Binder design review: Austropuccinia psidii RNase H-like domain protein

The target was the reverse transcriptase RNase H-like domain-containing protein from Austropuccinia psidii MF-1.

Target sequence: MNVDRVKAFESLRQSLTTSPLLLMPDFKLPFKLYIDASGGGLGAALHQVQIINNKPVEGPICFISRQIKPTEVRYGASQMECLCLVWALEKLNYFLEGCVFEVITYCTTVKSLLNMNTSNRHMLRWQKAIQEYRGNMNIVHKDGNIHKNADGLSRWP

Starting minibinder, 64 residues: MRIKDKGFELTARPEGDLMPVIIHDPDGSVAVMLRFANDKRHMEETIEVGKRFMERFKEEHAQR

Structure prediction before any mutation:
Amino acid sequence: MNVDRVKAFESLRQSLTTSPLLLMPDFKLPFKLYIDASGGGLGAALHQVQIINNKPVEGPICFISRQIKPTEVRYGASQMECLCLVWALEKLNYFLEGCVFEVITYCTTVKSLLNMNTSNRHMLRWQKAIQEYRGNMNIVHKDGNIHKNADGLSRWP
Amino acid sequence: MRIKDKGFELTARPEGDLMPVIIHDPDGSVAVMLRFANDKRHMEETIEVGKRFMERFKEEHAQR
């Protein structure tokens, strides 16, 4: 998972930025978390907007991915995106705990599914798992080519 | 550079003009932070962030 992953990240980076970088996190500022579970796996990209030379600059901080497990193959697209969010919050807790952030997804139902009254055991567990973030997390839907970084990562391997 | 601990692995090696800091965890998850390979100061800071990320990540798994 070396040269091929670097080239994939270089391609995604070039589509998103005109300035150098790769940001060090500033824990006093909000984060942006892009998620996508459409490629047969889970992917997320953590970004931040920082003021550099008196201009807002959005750049990546961290990318995460994993393959879906055999037990997860049966989930529908909306459930898979919910799983992706729960997984990303768990893995990126170092960055996100105590911080304000947006979650950007192209799945229109994630926000409602995580807030819905339900007897579904998996949904209830996922709703409980995100409770610590609810006061600081805003889930936002974006249309179209929402974020090639997260989409590319969800297709690995 | 490579650090292995309890099924977690952190690697930081130049790949062309980039230096990925890659963390593999035991559940198959992969985390990547990227820097330019010729930016030594930020490279060292990124490796330190990656080490702290890995240690915090291990603590959360031990508590579940």

All structures and outcomes described here were predicted by a model, and none was measured in an experiment.

The first mutant combined p.Val32Ala and p.Phe57Tyr, which were predicted to impair binding severely. In the starting binder, Val32 on strand 4 made a backbone hydrogen bond with target Phe63, and Phe57 on the helix rested against target Lys91. The mutant could not be placed reliably on the target. Alanine favors strands less than valine does, and tyrosine adds a hydroxyl that needs a partner, so either mutation could have been responsible.

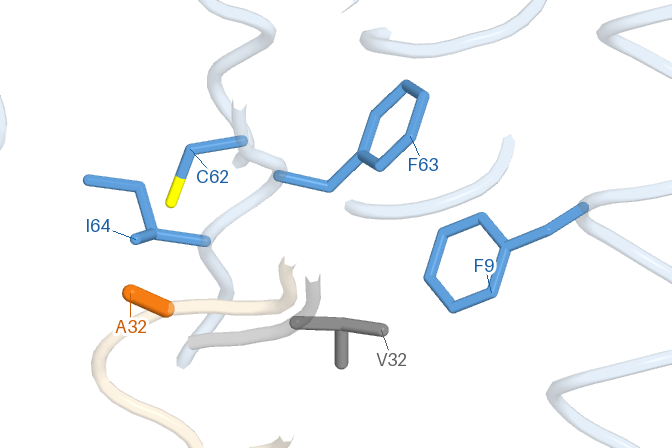
The p.Val32Ala mutation is overlaid on the earlier design's pose, with the old side chain in gray, the new one in orange, and target Phe9, Cys62, Phe63 and Ile64 in blue. Each close-up shows one of several predicted models, with close polar atoms joined by dashes; the description keeps to bonds found in a majority of the models.

Predicted affinity for the p.Gly28Ala mutant went down sharply. Binder Gly28, on strand 4, had only grazed target Ser65 and Arg66, yet with alanine there the model found no dependable binding position. Such light contacts did not explain the loss, although the site may need glycine's small size or backbone freedom.

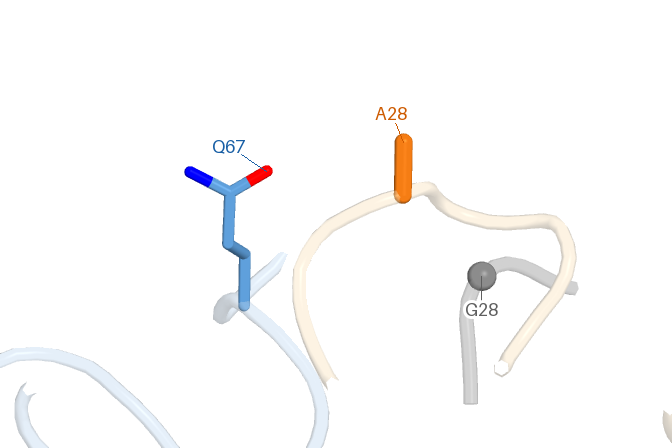
Binder p.Gly28Ala is laid onto the earlier design's pose beside target Gln67.

With the best design so far, still the starting sequence, as the baseline, p.Glu45Ile lowered predicted affinity for the target. Glu45 on the binder's helix had made marginal contact with target Met24. Isoleucine might seem a natural partner for methionine, but the mutant's placement was too uncertain to show any such packing, and the contacts left the decline unexplained.

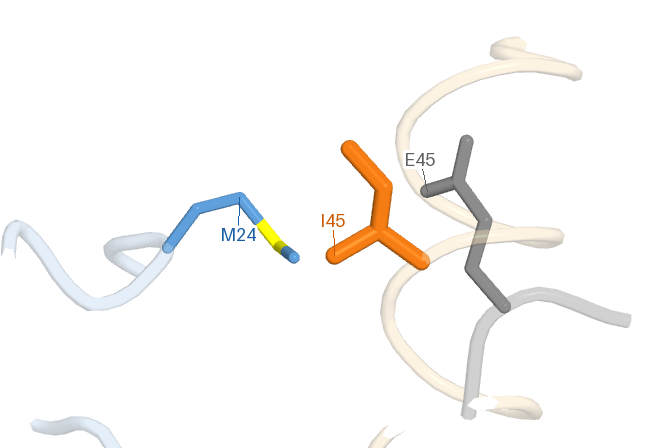
Binder p.Glu45Ile is shown with target Met24.

For binding to the target, p.Glu15Asp was predicted to be about neutral. Glu15, in a binder loop, had no stable partner on the target. The shorter aspartate formed a salt bridge and a backbone hydrogen bond with target Arg13, and binder Leu18 settled against the same arginine. However, Asp15 also lay near the negative charge of target Glu10, which may have offset these gains. The mutation was not kept.

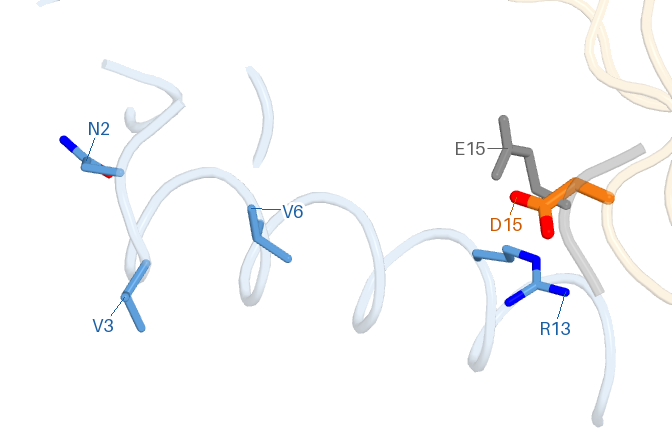
Binder p.Glu15Asp is shown among target Asn2, Val3, Val6 and Arg13.

Modeling suggested that, upon p.Asp25Gln, the binder lost affinity for the target. Asp25 on binder strand 3 had formed a salt bridge with target Lys91, whereas the mutant had no well-defined bound arrangement. Glutamine is longer and uncharged, so loss of the charge pair was a plausible cause.

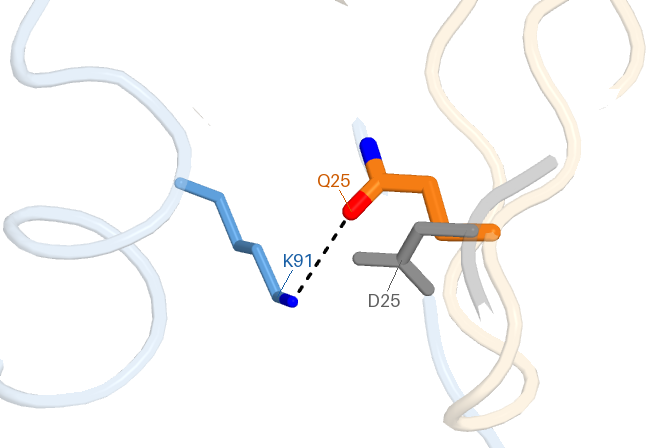
Binder p.Asp25Gln appears beside target Lys91.

Given p.Asp25Glu together with p.Val30His, the model expected greatly diminished binding. Binder Asp25 had paired with target Lys91, and the backbone of binder Val30 on strand 4 had hydrogen bonded to that of target Ser65. Neither new residue could be located with confidence against the target. Glutamate keeps the charge but holds it farther out, while histidine puts a bulkier, more polar group on the pairing strand. Their effects could not be separated.

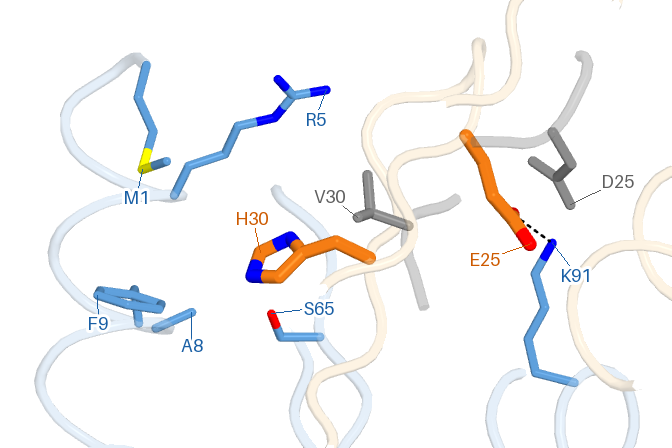
Binder p.Val30His and p.Asp25Glu are shown with target Met1, Arg5, Ala8, Phe9, Ser65 and Lys91.

The p.Met33Leu mutation made little difference to predicted binding. Met33 on binder strand 4 lay against target Cys62, and leucine did the same. A hydrophobic side chain of similar size appeared to serve equally well, and the design kept its methionine.

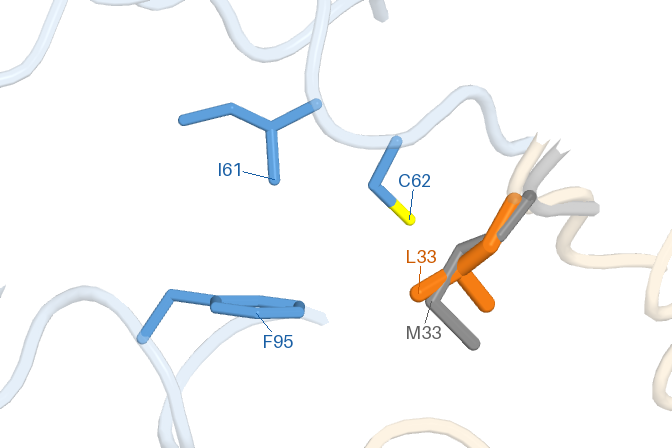
Binder p.Met33Leu is shown with target Ile61, Cys62 and Phe95.

Predicted affinity for the mutant carrying p.Thr46Trp and p.His61Arg fell steeply. Both positions were on the binder's helix, where Thr46 had brushed target Met24 and His61 had lightly met target Glu90 and Lys91. No trustworthy complex emerged for the mutant. Tryptophan may have been too large for the space, or arginine may have been repelled by the target lysine, but neither was tested alone.

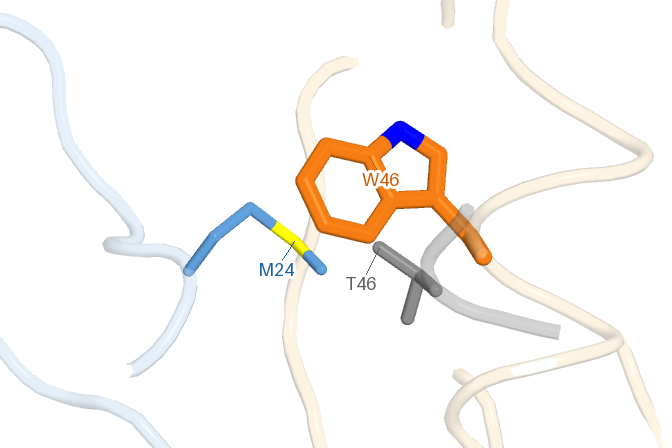
Binder p.Thr46Trp is superimposed on the earlier design's pose near target Met24.

Relative to the best design so far, p.Met33Tyr reduced computed affinity for the target. The contact between binder Met33 and target Cys62 gave way to an uncertain binding mode. Since leucine had been tolerated here, the likely difficulty was tyrosine's broad ring or polar hydroxyl at a hydrophobic site.

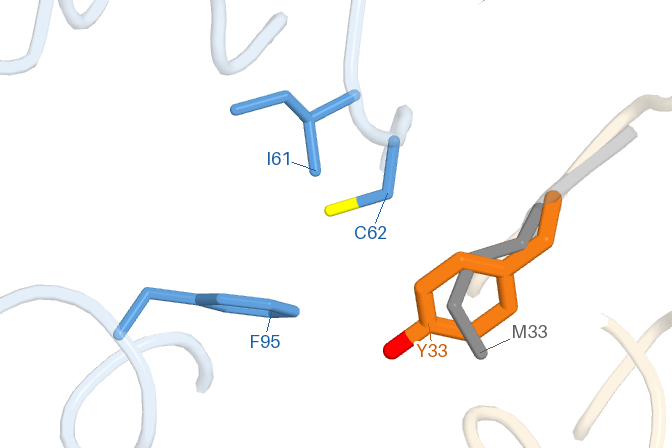
Binder p.Met33Tyr is shown with target Ile61, Cys62 and Phe95.

For modeled binding, the combination of p.Asp25Glu and p.Phe36Tyr was detrimental. Binder Asp25 had held its salt bridge to target Lys91, while Phe36 on strand 4 had only just reached target Leu22. The model could not settle on a position for this mutant. Both mutants containing Glu25 had now fared poorly, which hinted that side-chain length mattered there, but each carried another mutation that could have caused the loss.

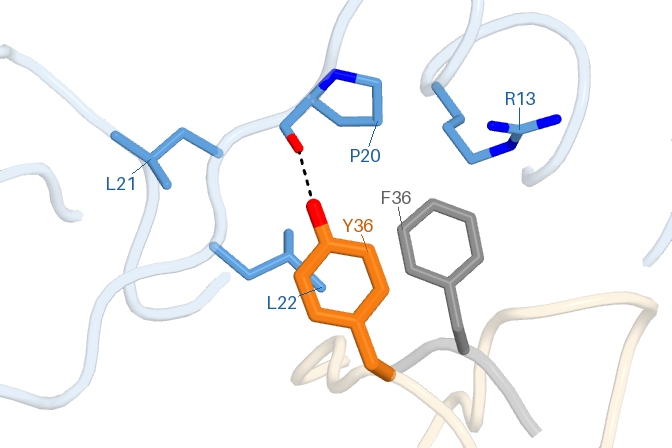
Binder p.Phe36Tyr appears with target Arg13, Pro20, Leu21 and Leu22.

Modeling suggested that, upon p.Ser29Glu, the binder lost much of its affinity. Ser29 on binder strand 4 had hydrogen bonded to target Trp87 and sat against target Lys91. Glutamate could in principle pair with that lysine, but no reliable bound structure was obtained. A long, charged side chain probably fitted poorly where a short hydroxyl-bearing one had been.

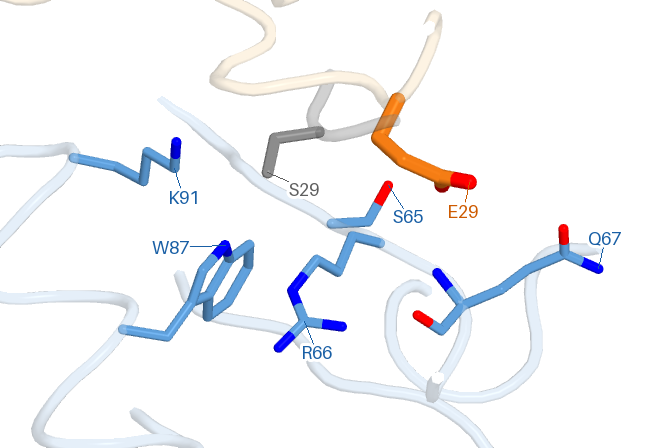
Binder p.Ser29Glu is laid onto the earlier design's pose among target Ser65, Arg66, Gln67, Trp87 and Lys91.

Given p.Ser29Thr, the model predicted that binding would improve. Threonine preserved the hydrogen bond to target Trp87 and the contact with target Lys91, and it also packed against the tryptophan. Its extra methyl group and its preference for strands plausibly tightened the fit without sacrificing the hydroxyl. Elsewhere, binder Leu18 gained contact with target Arg13, and binder Val30 and Val32 with target Trp156. This mutant replaced the starting sequence as the best design so far.

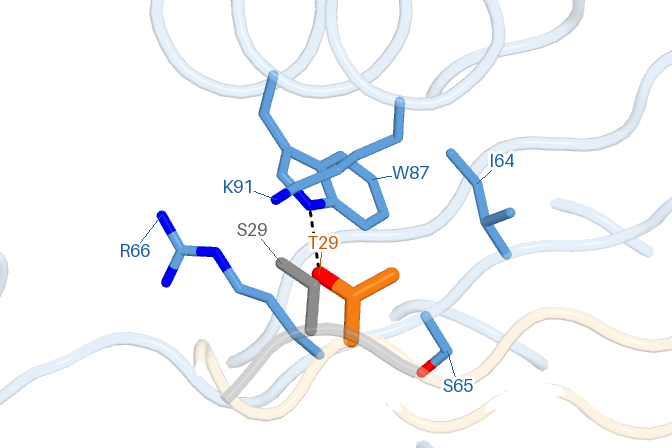
Binder p.Ser29Thr is shown among target Ile64, Ser65, Arg66, Trp87 and Lys91.

Added to that design, p.Phe36Asn and p.Glu60Ile were predicted to improve binding. On binder strand 4, Phe36 had no persistent target contact in this background, and Asn36 only skimmed target Leu22. On the helix, Glu60 had scarcely reached target Asn93, whereas Ile60 lay against both Glu90 and Asn93 of the target. Added packing and the removal of a negative charge near an acidic residue offered a reasonable explanation, although neither mutation could be credited alone. Both were carried forward.

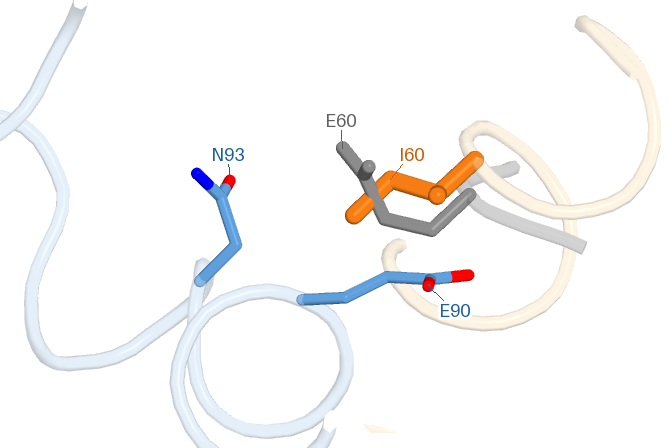
Binder p.Glu60Ile appears with target Glu90 and Asn93.

Predicted affinity for the p.Arg35Ala mutant went up substantially. Arg35 on binder strand 4 had hydrogen bonded to the backbone of target Leu23 and leaned on target Met24. Alanine gave up those interactions and made only faint contact with target Leu22, while binder Glu45 now packed against target Met24. The long, charged arginine may have cost more to accommodate than its contacts repaid, and removing it may have let the helix sit more snugly. This became the best design so far.

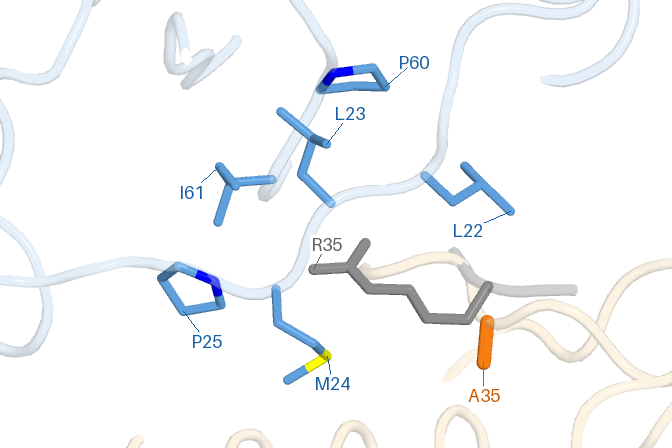
Binder p.Arg35Ala is shown with target Leu22, Leu23, Met24, Pro25, Pro60 and Ile61.

With that design as the baseline, p.His24Arg left predicted affinity about where it was. His24 on binder strand 3 had hydrogen bonded to target Arg5 and rested against it, while arginine hardly engaged it, as might be expected of like charges. The unchanged outcome suggested that this contact contributed little. Histidine was retained.

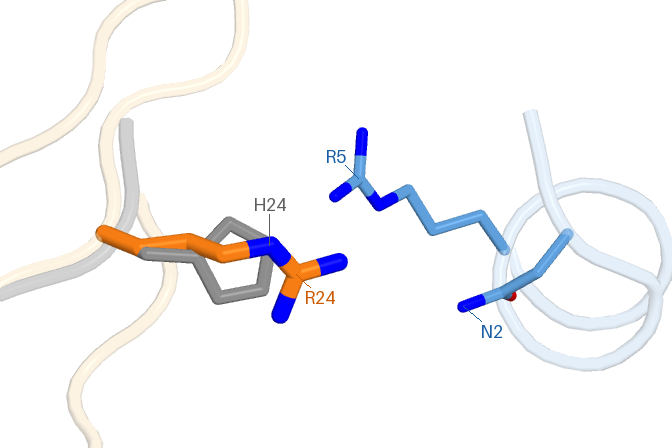
Binder p.His24Arg appears beside target Asn2 and Arg5.

For binding to the target, p.Glu45Met was computed to be roughly neutral. Glutamate and methionine at this position on the binder's helix both lay against target Met24, so the charge seemed dispensable. Both are flexible and lack the branch near the backbone found in isoleucine, which may explain its earlier loss, though that mutant also still contained Arg35. Glutamate stayed in place.

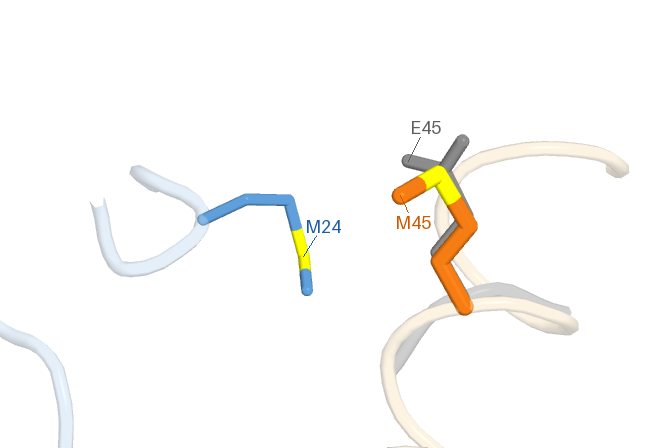
Binder p.Glu45Met is shown with target Met24.

The best design overall carried p.Ser29Thr, p.Arg35Ala, p.Phe36Asn and p.Glu60Ile. It was predicted to bind far better than the starting design, and its interface was modeled with confidence.

Final sequence: MRIKDKGFELTARPEGDLMPVIIHDPDGTVAVMLANANDKRHMEETIEVGKRFMERFKEIHAQR

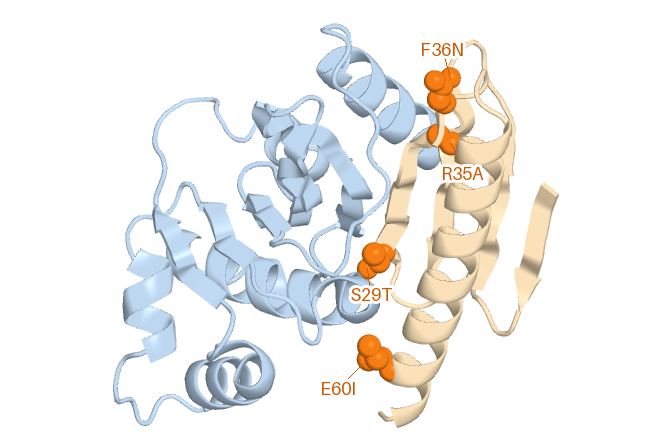
The whole final complex is shown with the target in pale blue, the binder in pale orange, and the side chains that differ from the start as orange spheres.

The predictions favored a binder that paired strand 4 with the target's strand, through backbone hydrogen bonds from binder Val30 to target Ser65 and from binder Val32 to target Phe63. Hydrophobic side chains accompanied that pairing, with binder Val32 against target Leu12, binder Leu34 against target Phe9 and Leu22, and methionine or leucine at binder position 33 against target Cys62. Near target Trp87 and Lys91, the preferred binder residues were threonine at 29, glycine at 28 and aspartate at 25, with Asp27 also forming a salt bridge to the lysine. At binder position 35, small alanine was strongly preferred to arginine.

On the helix, the favored design used binder Val49 and Phe53 to cover a hydrophobic target surface that included Met24, Leu92, Tyr94 and Phe95. Binder Arg52 and Arg56 lay against target Tyr94, with Arg56 also pairing with target Glu97, and binder Phe57 met target Lys91. Isoleucine at binder position 60 was favored together with asparagine at 36, while position 45 accepted glutamate or methionine and position 24 accepted histidine or arginine.

The predictions argued against giving the binder glutamine at 25, alanine at 28, glutamate at 29, tyrosine at 33 or, at least in the starting background, isoleucine at 45. Replacing the strand valines, lengthening Asp25 and adding bulk at position 46 also looked risky, though only on the evidence of paired mutations. Overall, the model favored compact side chains along the pairing strand, and a new contact did not by itself mean better predicted binding.